The target was a protein of the nuclear transport factor 2 family from Larsenimonas, or possibly one domain of it. Its binding site combined a helical stretch carrying acidic, polar and aromatic side chains with neighboring loops rich in proline.

Target sequence: MTSMTEFQAWLDAFTTHWINGDSPGLAALFSEDVHCYLTPFDPPLIGREDVTSYWLDTVWSRASSAQFNAQAITFERNDLHALGYARWRASLLLHPNETHIDMDGVLLAQFNDAGECMAYRQWWHQHQSAAPHWTDEPI

Starting minibinder, 63 residues: SEKERLIREARQEMLAKKAEIKRQIAEVEARDGKSPGGKAELQSLYDQLGDATMAFAYFLASV

Predicted starting complex, target first:
């Protein structure tokens, strides 16, 4: 991972696999030992298998409709890691109560030399809505 | 090592618990997934799936 363009391509691949519920595709985007901090208060999920099965179990297996978008804000490289920041948005219709939830947040991803995400953090707000809500504005 | 054995056992327990929850989800879906009672059961079972994975994460943090 060496550029903002490559980081956006990674986000686009993530988006595609996530929307399609493609667990093998999602897993391939992460390192074997990824540390994924889904919330700031819980310990990380460790390992590509646990991370992707968590999303499948809690989101994809419940969603009768799912939209997702992620846009790179910045990408920086230092002596230790390649680091990307992005805004992400999701719109879900969740079984069994058909609850419609919009989510809007930021993510932080660190990459190894192979271009796999090795550390992942996310923060978001969410609310129940009558219909999907997207903004056209970056950030 | 003993830590590696404990981690393997806890992972197997987590996987077995999730497999059973998934079987129960399928059973409720087939029986009565659209009634208010069936929907309440499904909601609880889906929450338990996420809880099982997160409980394993808390276990790993403790060893």
């Amino acid at each position: 991972m060496t550029s903002m363009t490559e980081f956006q391509a990674w986000l686009d691949a993530f988006t595609t696999h996530w929307i399609n519920g493609d667990s093998p595709g999602l897993a391939a985007l992460f390192s074997e030992d990824v540390h994924c901090y889904l919330t700031p208060f819980d310990p990380p999920l460790i390992g590509r298998e646990d991370v992707t099965s968590y999303w499948l179990d809690t989101v994809w297996s419940r969603a009768s409709s799912a939209q997702f978008n992620a846009q790179a804000i910045t990408f920086e490289r230092n002596d230790l890691h390649a680091l990307g920041y992005a805004r992400w948005r999701a719109s879900l219709l969740l079984h069994p109560n058909e609850t419609h939830i919009d989510m809007d947040g930021v993510l932080l991803a660190q990459f190894n030399d192979a271009g796999e995400c090795m550390a992942y953090r996310q923060w978001w707000h969410q609310h129940q809505s009558a219909a999907p809500h997207w903004t056209d504005e970056p950030i | 090592s003993e830590k590696e054995r404990l981690i393997r056992e806890a992972r197997q327990e987590m996987l077995a618990k999730k497999a059973e929850i998934k079987r129960q989800i399928a059973e409720v879906e087939a029986r009565d997934g659209k009634s208010p009672g069936g929907k309440a059961e499904l909601q609880s079972l889906y929450d338990q799936l996420g809880d099982a994975t997160m409980a394993f994460a808390y276990f790993l943090a403790s060893v």

None of these binders was made or assayed, so all structures and outcomes are computed predictions.

The binder's first helix made polar contacts: Arg11 paired with target Asp50, Lys18 and Lys22 with target Asp57, and Glu29 with target His95. Its second helix supplied the packing, running from target Pro96 past Tyr54 to the target's Asp42 and Pro43. Each mutant was built on the best design so far, called the working design, and judged against it.

The thing to know about K22R/E29D/Q43N is that it strengthened the predicted interaction. Binder Arg22 kept the salt bridge to target Asp57, and binder Asp29 the hydrogen bond to target His95. Binder Asn43, one carbon shorter than glutamine, still bonded to target Arg62 and added a hydrogen bond to the target's Asn97 and contact with its Pro96. Binder Lys18 also gained a bond to target Ser53. The richer network may explain the gain, though no single substitution could be credited. All three entered the working design.

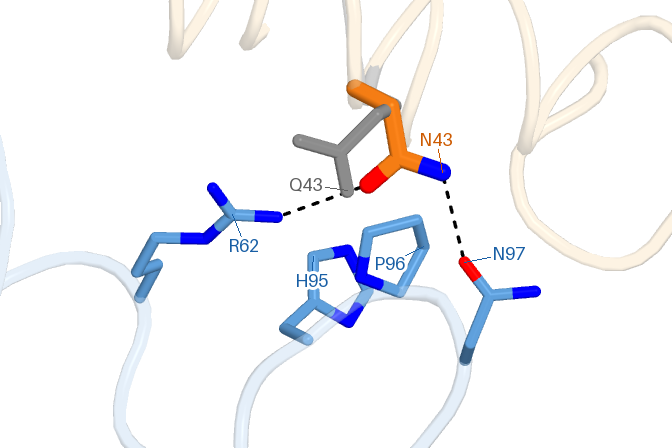
Q43N beside target Arg62, His95, Pro96 and Asn97, with the old side chain gray, the new one orange and target residues blue. These views use one predicted model apiece and draw its polar contacts as dashes; the discussion ignores those that don't recur across predictions.

For A57I, the computed consequence was a large loss in complex formation. Binder Ala57 had only grazed target Pro43, Pro44 and Leu45, whereas isoleucine pressed against Pro43 and Leu45. More contact need not mean a better fit, and the branched side chain may have crowded this loop. Alanine stayed.

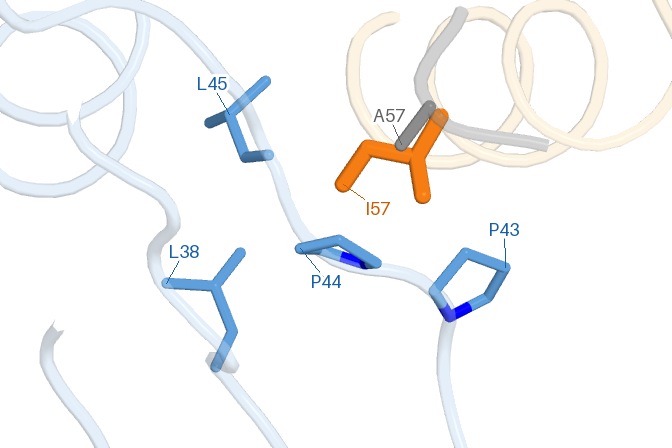
A57I near target Leu38, Pro43, Pro44 and Leu45.

Introduced into the working design, T53S improved predicted binding. Binder Thr53 had touched target Leu45 and Tyr54; serine, lacking the methyl group, touched only Tyr54, while binder Leu60 now reached target Ile46. Trimming the side chain perhaps let the second helix settle more comfortably. T53S was carried forward.

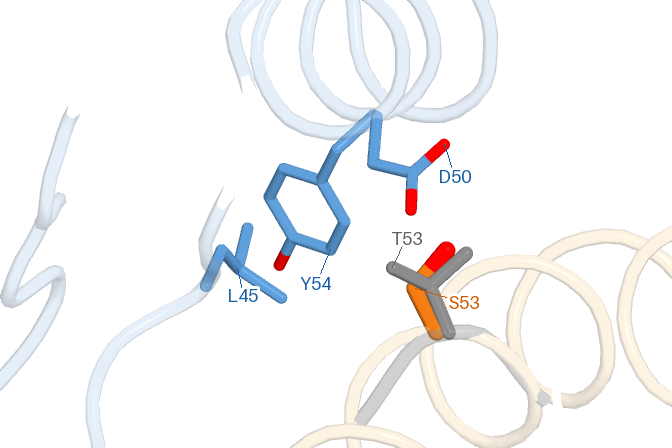
T53S with target Leu45, Asp50 and Tyr54.

Y46Q/Y58M rendered the binder far less potent in predicted binding. Binder Tyr46 had rested against target Arg62 and His95, and binder Tyr58 had covered target Asp42 and Pro43 while hydrogen bonding to the aspartate. The mutant could not be placed reliably on the target, so its contacts were unknown. One or both rings probably mattered, and both were retained.

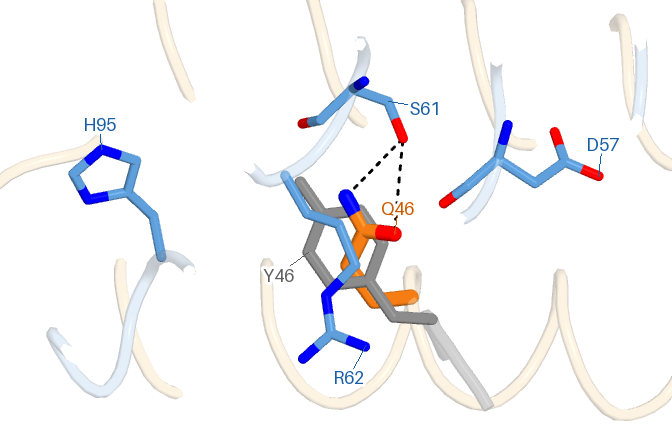
Y46Q with target Asp57, Ser61, Arg62 and His95.

R11K/M54W/A57M greatly weakened the modelled interaction and was discarded. Locally it looked reasonable: binder Lys11 preserved the salt bridge to target Asp50, Trp54 kept methionine's contact with target Asp42 and added packing and a hydrogen bond to target Tyr54, and Met57 leaned on target Leu45. Elsewhere, however, binder Lys18 lost target Ser53 and binder Leu60 lost target Ile46, suggesting that the added bulk had shifted the binder.

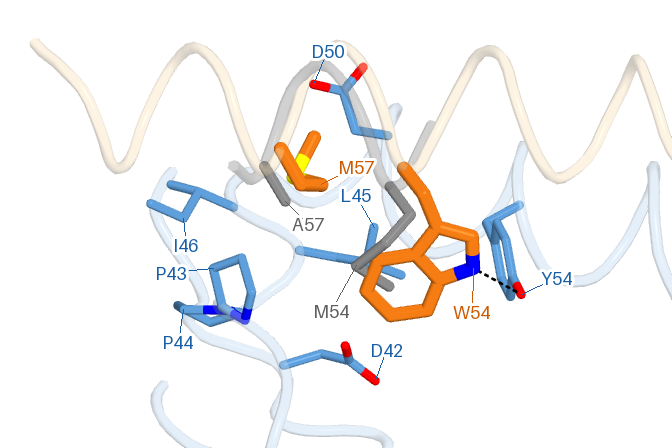
M54W and A57M among target Asp42, Pro43, Pro44, Leu45, Ile46, Asp50 and Tyr54.

With M54F/Y58F, the predicted effect on complex formation was a loss. Binder Phe54 reached target Leu38, Leu45 and Tyr54 in addition to Asp42, and binder Ala57 settled against target Pro43. Binder Phe58 stayed on that proline but, without a hydroxyl, no longer engaged target Asp42. The missing hydrogen bond may have outweighed the extra packing, and neither substitution was kept.

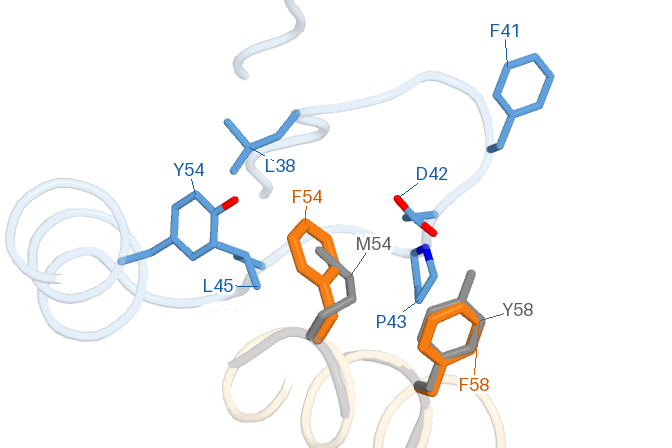
M54F/Y58F with target Leu38, Phe41, Asp42, Pro43, Leu45 and Tyr54.

In this binder, R11H/M54R was a roughly neutral change for predicted binding. Binder His11 replaced the salt bridge to target Asp50 with a hydrogen bond and packing. Binder Arg54 traded contact with target Asp42 for a hydrogen bond to target Tyr54, and binder Ala57 came to rest on target Pro43. These exchanges may have cancelled out, and the working design stood.

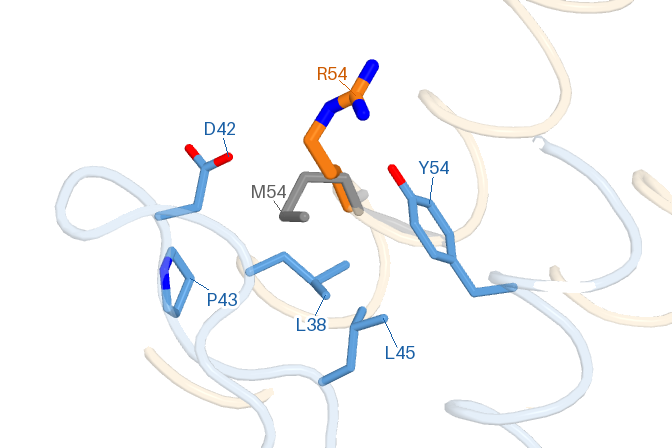
M54R with target Leu38, Asp42, Pro43, Leu45 and Tyr54.

F56L/Y58M/L60Y left the binder with much lower expected affinity and was dropped. Binder Phe56 had only brushed target Asp50, Leu60 had lain against target Ile46, and Tyr58 had held target Asp42 and Pro43. No dependable bound arrangement emerged. Losing Tyr58 was again a plausible cause, but its effect could not be separated from the other substitutions.

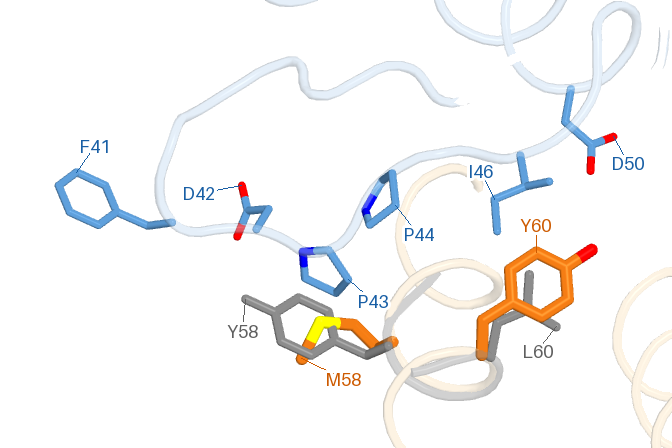
Y58M and L60Y near target Phe41, Asp42, Pro43, Pro44, Ile46 and Asp50.

The point to take from K39M/L42Y is that it sharply weakened the computed interaction. Binder Lys39 and Leu42 had both lain against target Pro96. A tyrosine ring might have been too large there, but the mutant's position on the target was too uncertain to tell. Both original residues remained.

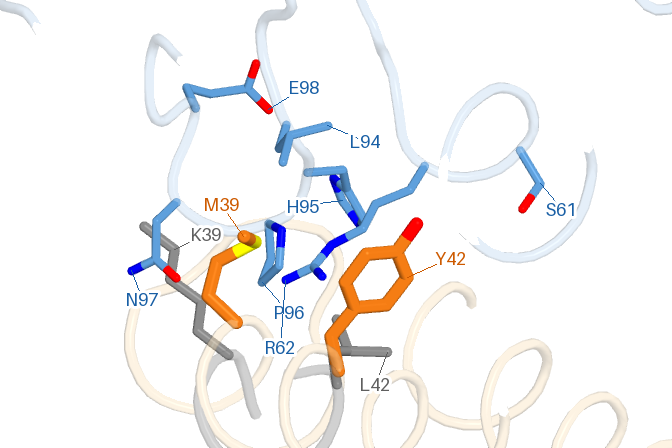
K39M/L42Y laid onto the earlier design's pose, near target Ser61, Arg62 and Leu94 through Glu98.

The consequence of K18S/D29V was a large predicted loss in complex formation. Binder Lys18 had bonded to target Ser53 and Asp57, and binder Asp29 to target His95. Serine cannot form a salt bridge and a valine side chain cannot hydrogen bond, so the first helix presumably lost anchoring, although no trustworthy complex was available to show it. The pair was rejected.

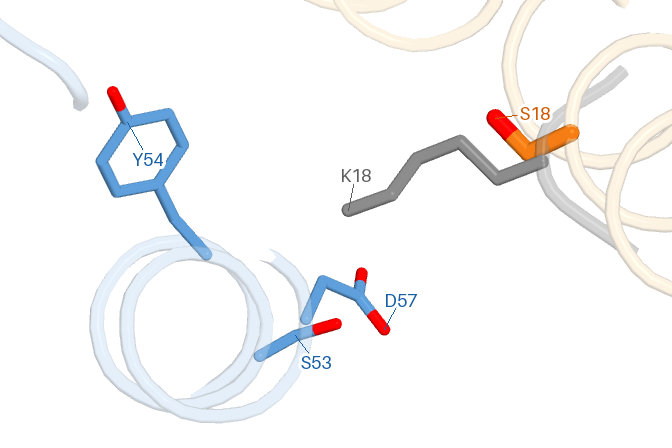
K18S laid onto the earlier design's pose, with target Ser53, Tyr54 and Asp57.

Introduced alone, K39F was a setback for modelled binding. The binder's new phenylalanine sat against target Pro96 just as lysine had, so the contacts did not explain the result. Aromatic rings often pair well with proline, but that tendency was a poor guide here, and lysine stayed.

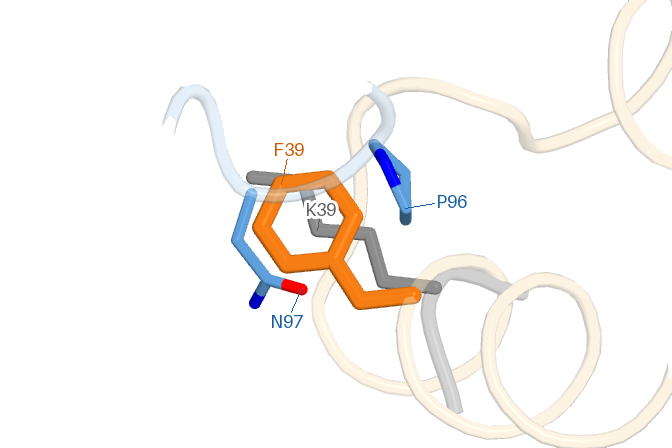
K39F beside target Pro96 and Asn97.

R22H/N43Q made the binder far less potent, as predicted against the working design. Binder His22 offered target Asp57 a hydrogen bond in place of a salt bridge. Binder Gln43, a return to the starting residue, held target Arg62 but gave up the target's Pro96 and Asn97. Either loss could have contributed, and both substitutions were set aside.

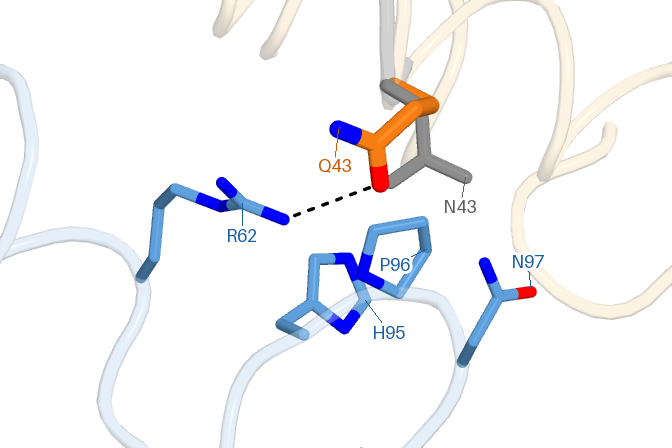
N43Q with target Arg62, His95, Pro96 and Asn97.

What stood out about R11H alone was that it greatly weakened the predicted interaction. Binder Arg11 had formed a salt bridge with target Asp50, and the mutant found no convincing placement. Histidine is shorter and mostly uncharged, yet it had been tolerated alongside M54R, so its cost apparently depended on the rest of the interface. The working design was unchanged.

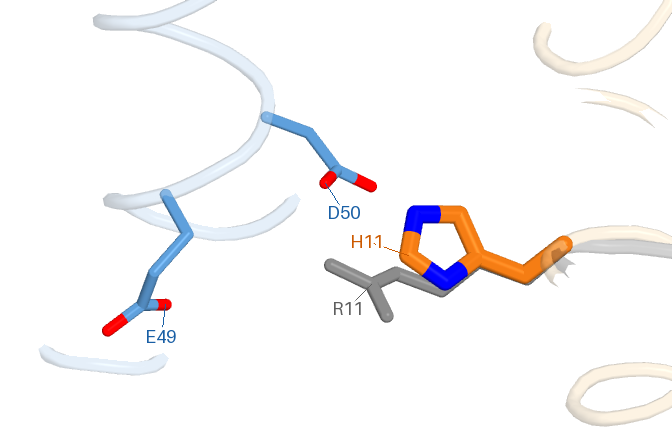
R11H laid onto the earlier design's pose, beside target Glu49 and Asp50.

G37A made essentially no difference to computed complex formation. Neither glycine nor alanine at this position in the binder's second helix made a consistent contact with the target. Alanine generally favors helices, but it brought no evident benefit and was not adopted.

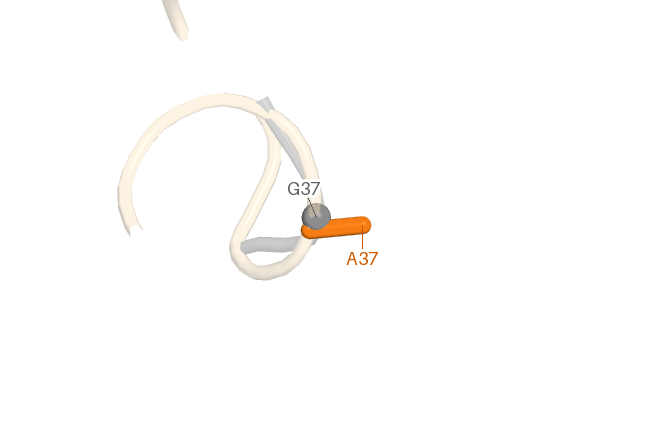
G37A, with no target residue close enough to be drawn.

Introduced together, N43S/F56V/Y58W were a major setback for predicted binding. Binder Ser43 only skimmed target Arg62, Pro96 and Asn97, losing the hydrogen bonds and packing of asparagine. Binder Trp58 stayed on target Pro43 but let go of Asp42, and binder Val56, like phenylalanine before it, scarcely met target Asp50. Binder Asp47 gained a salt bridge to target Arg62, and binder Met54 reached target Leu45 and Tyr54, but these gains apparently could not offset the losses at positions 43 and 58. The mutant was discarded.

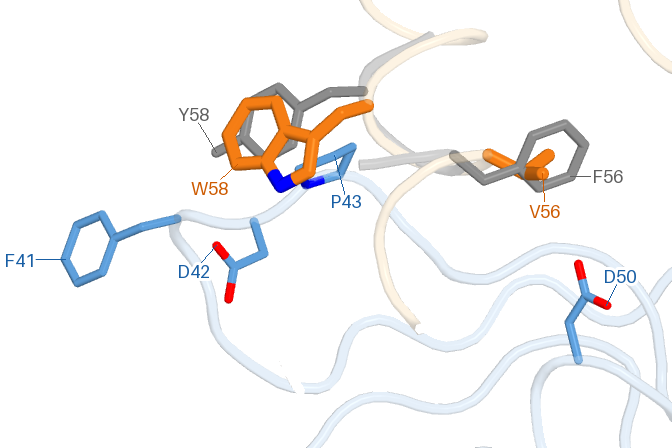
Y58W and F56V with target Phe41, Asp42, Pro43 and Asp50.

R11H/G50P rendered the binder more potent in modelled binding. Binder Gly50, in the second helix, had hardly reached target Tyr54 and Thr58, whereas the proline ring nestled against both. Binder His11 hydrogen bonded to target Asp50 and lay against it, replacing arginine's salt bridge. Binder Asp47 gained a salt bridge to target Arg62, while binder Leu60 lost target Ile46. Since R11H alone had fared so poorly, G50P accounted for the difference between those two mutants, though it was never tried with Arg11. Proline often strains a helix, but filling this gap may have repaid the cost. Both substitutions were kept.

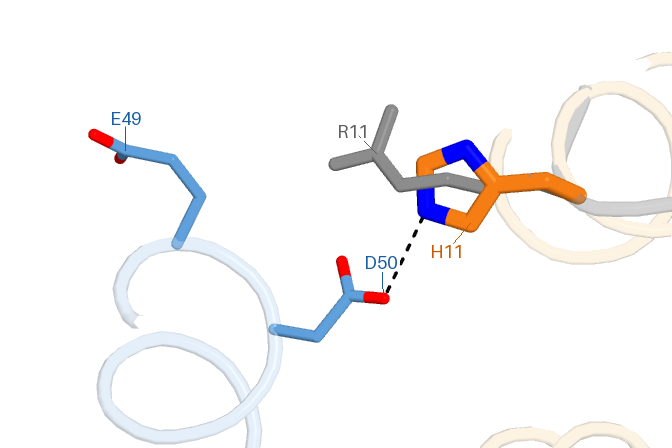
R11H beside target Glu49 and Asp50.

That mutant was the best design overall. It carried R11H/K22R/E29D/Q43N/G50P/T53S, had a confidently modelled interface, and was predicted to bind far better than the starting minibinder.

Final sequence: SEKERLIREAHQEMLAKKAEIRRQIAEVDARDGKSPGGKAELNSLYDQLPDASMAFAYFLASV

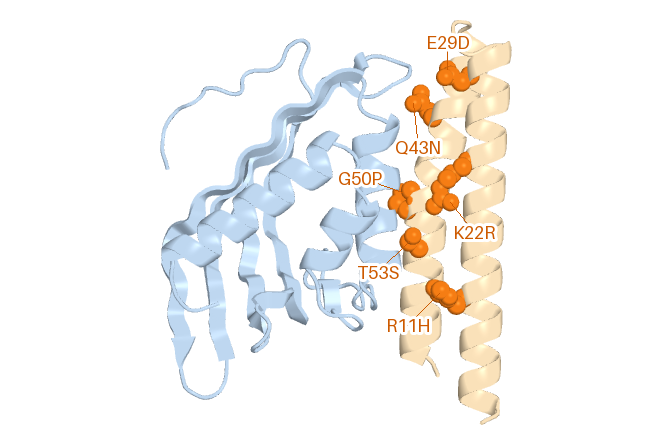
The whole final complex, with the target pale blue, the binder pale orange and the side chains that differ from the start as orange spheres.

Against this target, the predictions favored a polar first helix, with positive side chains at binder positions 18 and 22 facing target Ser53 and Asp57, and aspartate at 29 bonding to target His95. Opposite target Asp50, histidine could replace binder Arg11 only when accompanied by G50P or M54R. On the second helix, they favored binder Lys39 and Leu42 against target Pro96, binder Asn43 linking target Arg62 and Asn97, and tyrosines at binder positions 46 and 58, the latter offering its hydroxyl to target Asp42. Several of these preferences were inferred only from combined substitutions.

Near target Tyr54 and the loop from Pro43 to Leu45, compact binder residues fared best: proline at 50, serine at 53 and alanine at 57, with flexible methionine retained at 54. The predictions argued against bulk at binder position 57, aromatic rings at 39 and possibly at 42 and 54, replacing either interface tyrosine, and removing the charges that face target Asp57.